# Designing a minibinder against BRISC and BRCA1-A complex member 2

The target is BRISC and BRCA1-A complex member 2, shown here as what may be a single domain. Its binding site spans several strands, their connecting loops and parts of neighboring helices. An 80-residue minibinder meets it with a strand, a helix and a C-terminal tail. All structures here are modeled, so every effect on binding is a prediction and not a measurement.

Target sequence: MFSALGGSSALHIPAFPSGGCLIDYVPQVCQLLTNKVQYVIQGYHKRREYIAAFLSHFGTGVVEYDAEGFTKLTLLLMWKDFCFLVHIDLPLYFPRDQPTLTFQSVYHFTNSGQLYSQAQKNYPYSPRWDGNEMAKRAKAYFKTFVPQFQEAAFANGKL

Starting binder: QIIRRRWRLATTDADGRTHVYVFEFEIDPNAPRSERRLRPSGEDNDALDPRARYLLERFEARALKIFDAIADGDDELLDQ

Predicted starting complex, target first:
């Protein structure tokens, strides 16, 4: 009996406990799978809401986004005469997990030949904000952070 | 006063290779918007896959809006 369930580890299913009953095990596994599926579905809808709000707030400033899983979008913006890209990575467990904002220069290279960039994970964020609030807060953060990014890009990058 | 800028866009293909495209922008702020043009340079765009070509076209369209804003004396474009 238990060997027929030998694929449990490949799906992150807990192993059948020694001395357990199948009547207890099967409903527990079904509930774990149901909860996981529901959580993934909720994350998908929240990511879609986020990207829809960014499209509304930034318009053509959104130059690309993942239309399948809504896992990523890219902005091209200007602030105080400085143009920059922001790559936003939305994690699988969004909004619990905070998106990563990667600021990238359209001017400066590193010594390795890559465009100068900085990833930010510690910006003002609440998982309770809806997509419109997240877009407003992101715009405010760009205005605050981009001057620091610009200074770092000129100091550490090459034209 | 002709506005000239050189921008770079990096993309990564399925093999993990990074390709860098150079866009040179030359805009006469005294010319009508209908006459403003971008002068893309870099690798041969005819050899690009359709996904890469689409991304480059969207970058060019957005870049033109930014340079129109610069030509009109604006120093920011965070929406629209």
């Amino acid at each position: 009996m238990f060997s027929a369930l030998g694929g449990s580890s490949a799906l992150h299913i807990p192993a059948f406990p020694s001395g357990g009953c199948l009547i207890d095990y099967v409903p527990q596994v079904c509930q774990l799978l149901t909860n996981k599926v529901q959580y993934v579905i909720q994350g998908y809808h929240k990511r879609r809401e986020y990207i829809a709000a960014f499209l509304s707030h930034f318009g053509t400033g959104v130059v690309e986004y993942d239309a399948e899983g809504f896992t990523k979008l890219t902005l091209l913006l200007m602030w105080k005469d400085f143009c920059f890209l922001v790559h936003i990575d939305l994690p699988l467990y969004f909004p619990r997990d905070q998106p990563t904002l990667t600021f990238q220069s359209v001017y400066h290279f590193t010594n390795s030949g890559q465009l100068y960039s900085q990833a930010q994970k510690n910006y003002p964020y609440s998982p309770r904000w809806d997509g419109n609030e997240m877009a407003k807060r992101a715009k405010a953060y760009f205005k605050t952070f981009v001057p620091q990014f610009q200074e770092a890009a000129f100091a550490n990058g090459k034209l | 006063q002709i506005i000239r800028r050189r921008w770079r866009l990096a993309t990564t293909d399925a093999d993990g290779r990074t390709h860098v495209y150079v866009f040179e922008f030359e805009i006469d702020p005294n010319a009508p918007r209908s006459e403003r043009r971008l002068r893309p340079s870099g690798e041969d765009n005819d050899a690009l896959d359709p996904r890469a070509r689409y991304l480059l076209e969207r970058f060019e369209a957005r870049a033109l809006k930014i340079f129109d804003a610069i030509a009109d004396g604006d120093d920011e474009l965070l929406d629209q």

Each variant is built on the best design so far and compared with it. Residues belong to the binder unless marked as the target's.

## The first strand and the tail

What happens when Arg6, in the first strand, changes to Gln? The replacement is predicted to be harmless but brings no gain, so it is not kept. Both side chains only graze target Val106 and Tyr107, suggesting that the charge matters little. Asp79 also loses its salt bridge to target Lys139, at no evident cost.

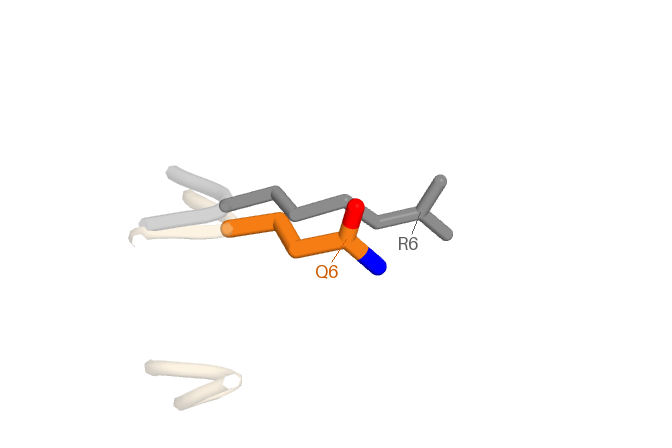
Arg6 to Gln, with the old side chain gray and the new one orange; target residues, blue in these close-ups, are too distant to appear here. The close-ups each come from a single predicted structure, whose polar contacts are dashed; only those that persist from model to model count as bonds in the text.

How about Arg6 to Glu, Ile70 to Pro in the helix, and Asp75 to Asn and Glu76 to Gln in the tail? This variant underperforms badly in silico, and cannot be placed reliably on the target. Originally, Ile70 rests on target Met78, Asp75 meets target Lys80 and Asp81, and Glu76 lies against target Trp79. Proline may disrupt the helix, but no single replacement can be blamed.

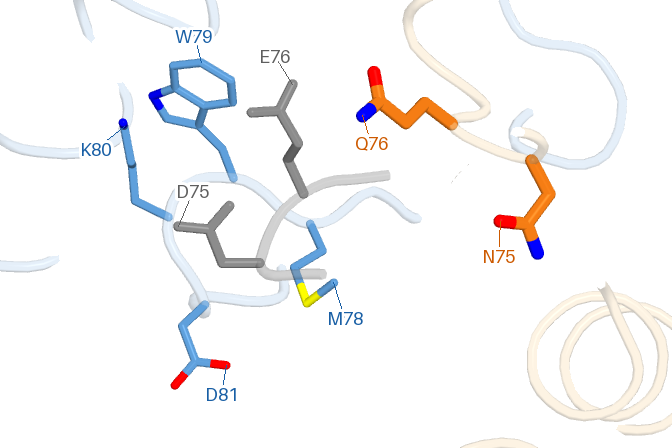
Asp75 to Asn and Glu76 to Gln, overlaid on the earlier complex near target Met78, Trp79, Lys80 and Asp81.

Can the tail take Asp75 to Tyr alone? The change is predicted to be severely damaging, leaving no dependable binding arrangement. Asp75 forms backbone-to-backbone hydrogen bonds with target Lys80 and Asp81. Tyrosine has the same backbone groups, so its large ring may simply not fit beside this loop.

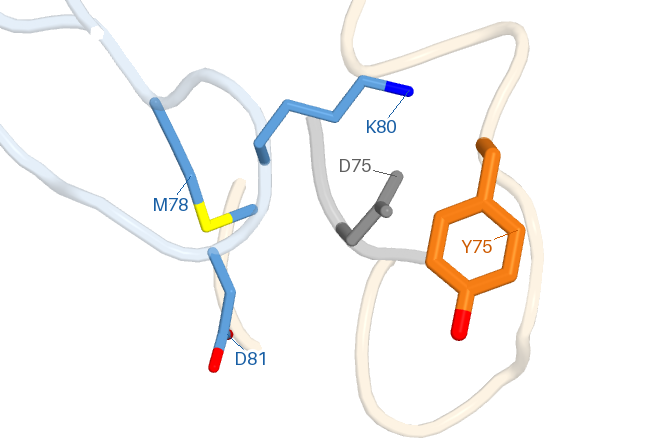
Asp75 to Tyr, overlaid on the earlier complex beside target Met78, Lys80 and Asp81.

What does Leu9 to Phe do in the first strand? The variant is predicted to bind better and becomes the best design so far. Leucine only brushes target Leu115, whereas phenylalanine settles against target Leu85, and Leu78 gains contact with target Lys139. The larger ring plausibly fills hydrophobic space that leucine leaves open.

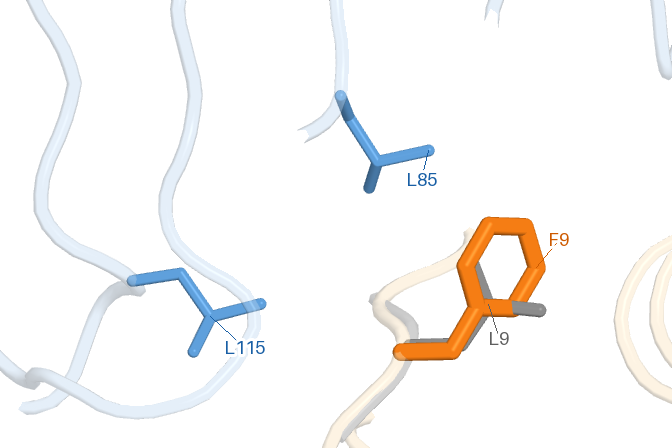
Leu9 to Phe, with target Leu85 and Leu115.

## The tail and the adjoining helix

Would Asp79 to Trp, near the tail's tip, suit the target? It is expected to hurt considerably. The salt bridge to target Lys139 gives way to packing on target Trp79, Phe84, Phe142, Lys143 and Val146. Arg5 gains a salt bridge to target Asp81, but Asp75 loses its hold on target Lys80, and Val20 leaves target Phe109. Accommodating the ring may cost more than its new contacts return.

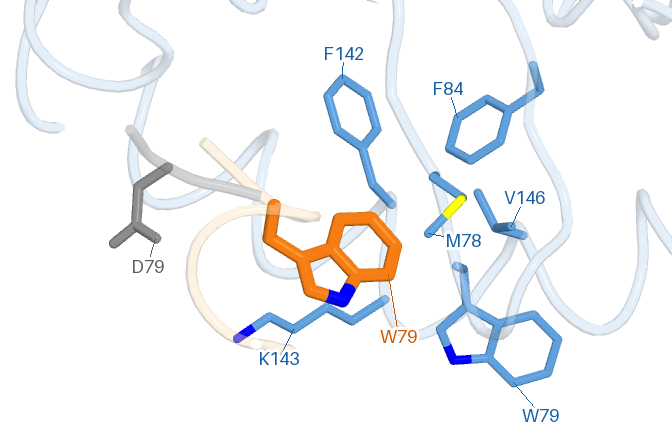
Asp79 to Trp, with the old binder overlaid on the new complex, near target Trp79, Phe84, Phe142, Lys143 and Val146.

What if Asp79 to Trp comes with Arg6 to Asn, Phe9 to Ile and Leu78 to Ile? This combination is predicted to bind far worse. Asn6 stays peripheral, Ile9 hardly reaches target Leu85, and Ile78 gives up leucine's packing on target Leu77, Trp79, Lys139 and Lys143. The tryptophan rests on those lysines, while backbone hydrogen bonds from Asp75 to target Asp81 and from Gln80 to target Thr60 disappear. Any of these losses could contribute.

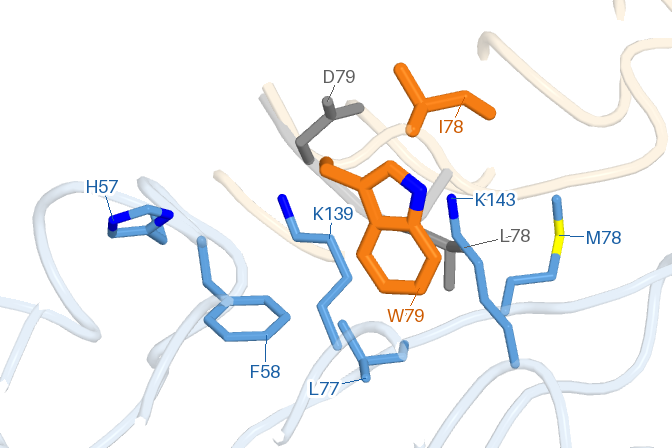
Leu78 to Ile and Asp79 to Trp, with the old binder overlaid on the new complex, near target Leu77, Met78, Lys139 and Lys143.

How does the helix respond to Ile66 to Tyr? The replacement is predicted to be very harmful. Isoleucine nestles against target Leu76, Leu77 and Met78. Tyrosine keeps Met78 and hydrogen-bonds to the backbone of target Asp81, but the binder shifts, pulling Trp7 off target Val106 and Arg8 off target Leu115. The ring is probably too long for this hydrophobic patch.

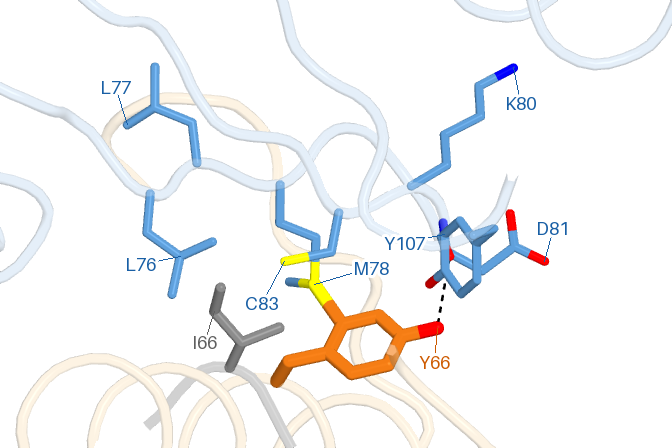
Ile66 to Tyr, with target Leu76, Leu77, Met78 and Asp81.

What about Leu77 to Ile in the tail? The variant underperforms by a wide margin in silico. Both residues pack on target Met78 and pair with its backbone, and Arg5, Asp75 and Glu76 even gain contacts with target Lys80 or Asp81. The contacts do not explain this result.

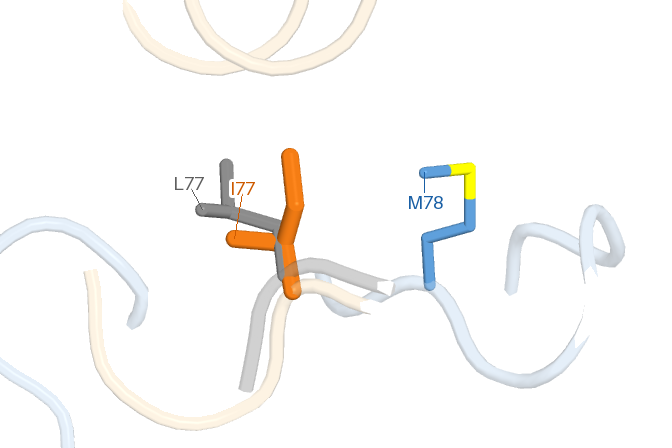
Leu77 to Ile, beside target Met78.

And Glu76 to Ser, one position earlier? It is predicted to be tolerated, with no real gain, and is not kept. Serine still lies against target Trp79 and adds a hydrogen bond to the backbone of target Lys80. A long acidic side chain appears unnecessary here.

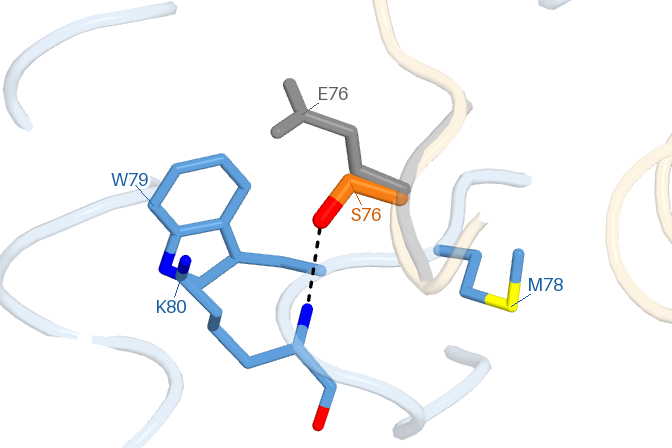
Glu76 to Ser, with target Met78, Trp79 and Lys80.

What follows from Phe9 to Ile and Leu77 to Tyr, together with Ala63 to Pro and Ile66 to Val in the helix? The set is expected to hurt greatly, and no trustworthy complex emerges. It alters the residues packing on target Leu85 and on target Leu76 to Met78. Ala63 only skims target Leu76, but proline there could kink the helix. These effects cannot be separated.

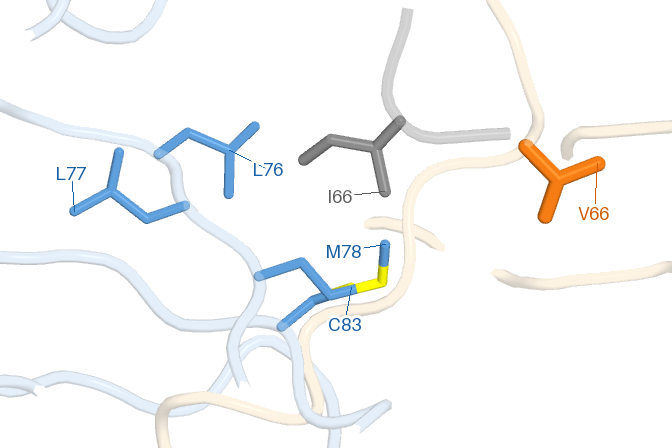
Ile66 to Val, overlaid on the earlier complex near target Leu76, Leu77, Met78 and Cys83.

## Strand, helix and tail along the target's sheet

How does Trp7 to Met fare in the first strand? It outperforms the best design so far in silico and is carried forward. Tryptophan touches target Leu76, Cys83, Val106 and Tyr107, hydrogen-bonding to the last, while methionine retains only Cys83 and Val106. The tail's contacts also reshuffle, with Asp75 gaining packing on target Asp81. A slimmer, flexible side chain may let the binder seat more comfortably, though the contacts alone would not suggest a gain.

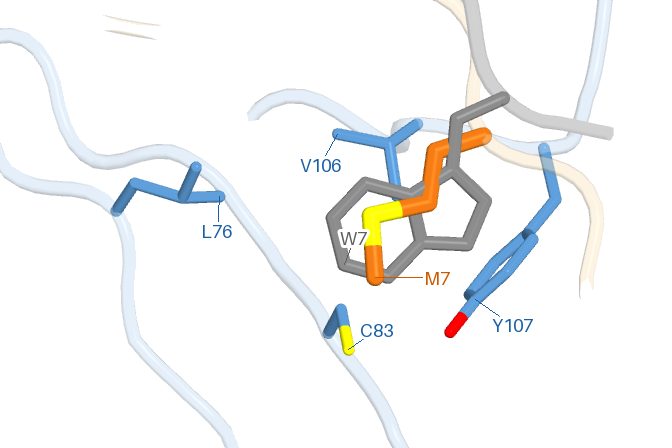
Trp7 to Met, with target Leu76, Cys83, Val106 and Tyr107.

Does Glu76 to Asp matter in the tail? Predicted binding is essentially unchanged, so glutamate stays. Like serine, aspartate keeps contact with target Trp79 and hydrogen-bonds to the backbone of target Lys80. This position seems to accept various polar residues.

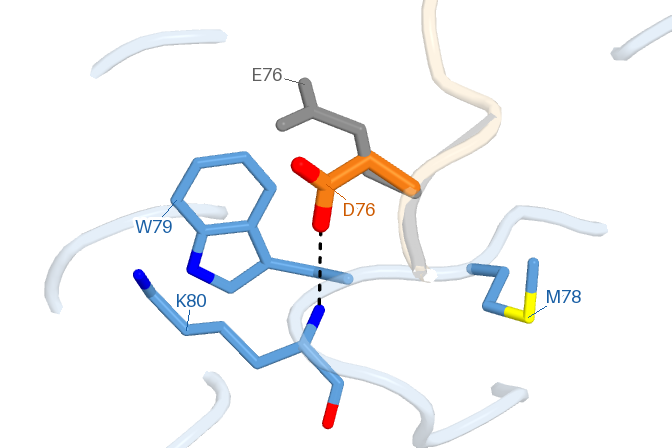
Glu76 to Asp, with target Met78, Trp79 and Lys80.

What about Arg5 to Val in the strand, with Glu76 to Ala, Leu77 to Phe and Leu78 to Trp in the tail? The variant is predicted to bind much worse, and its position on the target becomes uncertain. Arg5 only grazes target Asp81, but the tail residues supply packing on target Leu77, Met78, Trp79 and Lys143. Adjacent aromatic rings may crowd that surface, although neither is tested alone.

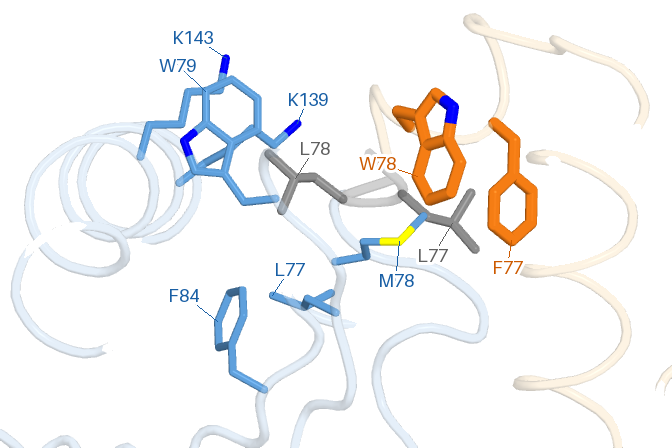
Leu77 to Phe and Leu78 to Trp, overlaid on the earlier complex near target Leu77, Met78, Trp79 and Lys143.

How does the design take Phe9 to Asn, plus Leu55 to Gln, Phe59 to Met and Arg62 to Ile in the helix? Together they are predicted to be highly damaging, with no credible docking arrangement. By now Phe9 and Phe59 touch the target only lightly, and Leu55 leans on target Glu64. Arg62 packs on target Thr60, Gly61, Val63 and Leu76, hydrogen-bonding to Thr60 and the backbone of Leu76. Isoleucine cannot supply those bonds, making it a plausible but unproven cause.

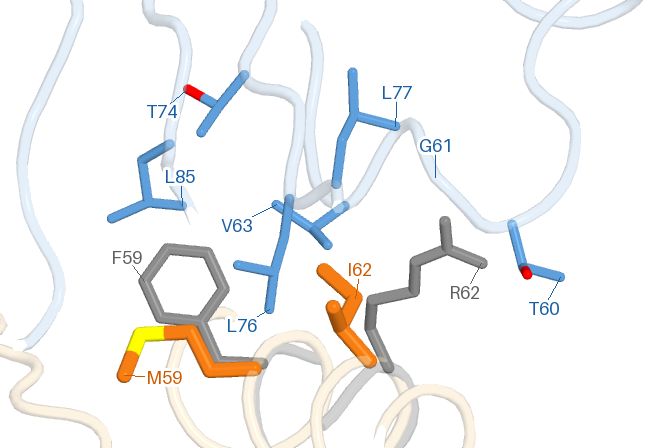
Arg62 to Ile and Phe59 to Met, overlaid on the earlier complex near target Thr60, Gly61, Val63, Leu76 and Leu85.

What results from Arg51 to His, Phe59 to Tyr and Lys65 to Asp in the helix, with Glu76 to Asp? This variant underperforms in silico. His51 loses arginine's salt bridge to target Glu64, and Asp65 trades packing on target Thr60 for a hydrogen bond. Tyr59 packs on target Val63 while Arg58 stops doing so, and Asp76 stays on target Trp79. Since Asp76 is neutral alone, the helix replacements are the likelier source.

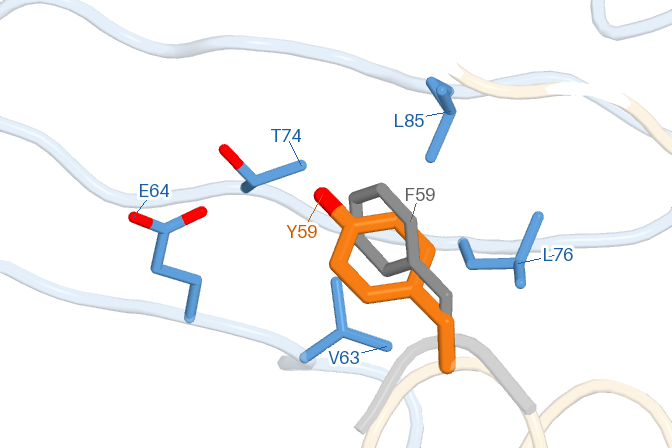
Phe59 to Tyr, with target Val63, Glu64, Leu76 and Leu85.

Can the tail accommodate Leu78 to Arg? The replacement is predicted to be severely harmful. Leucine packs on target Leu77, Trp79 and Lys143, whereas arginine finds no lasting partner. The binder shifts, and Asp75 loses its backbone bonds to target Lys80 and Asp81. A positive charge probably suits this hydrophobic, lysine-flanked spot poorly.

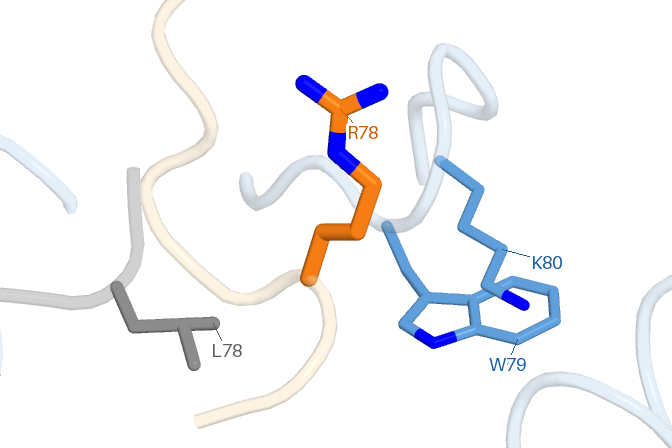
Leu78 to Arg, with the old binder overlaid on the new complex, near target Trp79 and Lys80.

What about Glu24 to Asp in the second strand, Ala31 to Thr in a loop, and Phe59 to Tyr and Ile70 to Leu in the helix? The combination is predicted to be advantageous, and all four are carried forward. Positions 24 and 31 stay clear of the target. Tyr59 turns glancing contact into packing on target Val63 and Leu85, Leu70 remains on target Met78, and Gln80 regains a hydrogen bond to target Thr60. Tyr59 may contribute, but it also appears in a poorer variant and is never isolated.

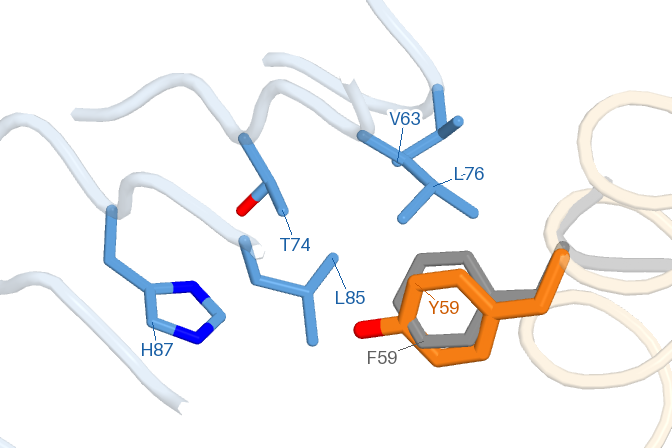
Phe59 to Tyr, with target Val63, Thr74, Leu76, Leu85 and His87.

What does Arg8 to Ala do to the first strand? It is expected to hurt badly, and the complex can no longer be modeled with assurance. Arg8 pairs with the backbone of target Val106, hydrogen-bonds to that of target Tyr107, and lies across target Phe109 and Leu115. Alanine could keep the backbone pairing, so the long side chain is probably what matters.

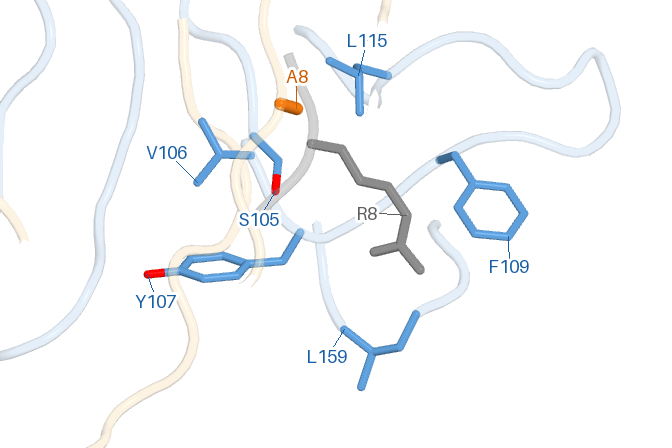
Arg8 to Ala, overlaid on the earlier complex near target Val106, Tyr107, Phe109 and Leu115.

How does Asp75 to Thr fare in the tail? It is predicted to be harmless, without improving anything, so aspartate stays. Threonine preserves the packing and backbone bonds with target Lys80 and Asp81. Set beside the tyrosine result, this suggests that compactness matters more than charge.

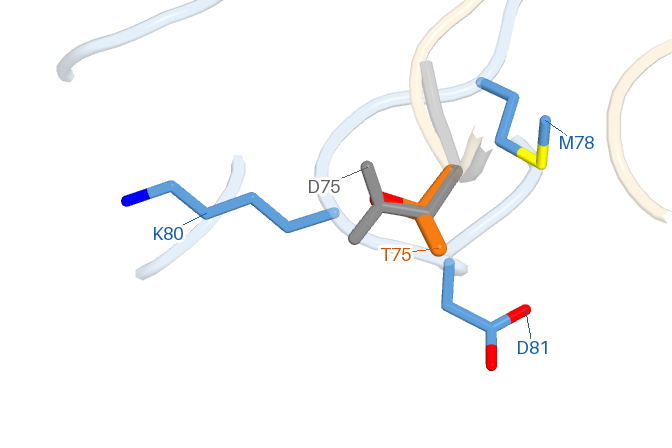
Asp75 to Thr, with target Met78, Lys80 and Asp81.

## The whole interface

The best design overall carries Trp7 to Met, Leu9 to Phe, Glu24 to Asp, Ala31 to Thr, Phe59 to Tyr and Ile70 to Leu. It is predicted to bind far better than the starting binder, and its interface is modeled with confidence.

Final binder: QIIRRRMRFATTDADGRTHVYVFDFEIDPNTPRSERRLRPSGEDNDALDPRARYLLERYEARALKIFDALADGDDELLDQ

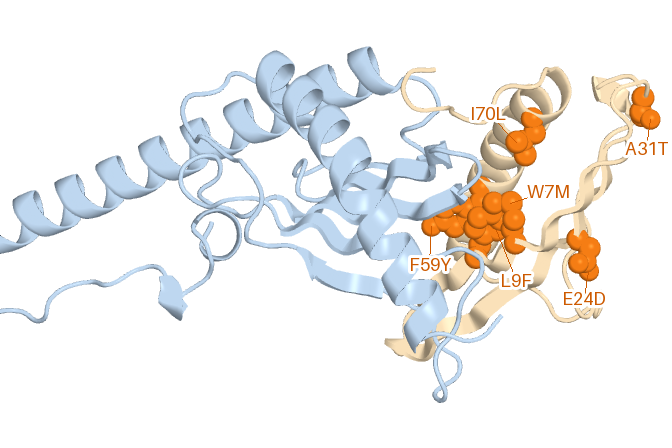
The final complex, with the target pale blue, the binder pale orange and side chains that differ from the start as orange spheres.

On the first strand, the predictions favor flexible, hydrophobic Met7 against target Cys83 and Val106, and the long Arg8 across target Tyr107, Phe109 and Leu115. They also favor aromatic Phe9, which ends up on target Leu76 and Val106.

On the helix, they favor a compact hydrophobic residue at 66, facing target Leu76 and Met78. The best design also has Arg51 pairing with target Glu64, Tyr59 on target Val63 and Leu85, Arg62 bonding to target Thr60, and Leu70 on target Met78, though these are tested only in combinations.

In the tail, they favor backbone pairing with target Met78, Lys80 and Asp81, supported by a small polar residue at 75 and leucines at 77 and 78. Position 76 accepts several polar side chains. The predictions argue against large rings at 66, 75 and 79, isoleucine at 77, arginine at 78, alanine at 8 and, less directly, proline in the helix.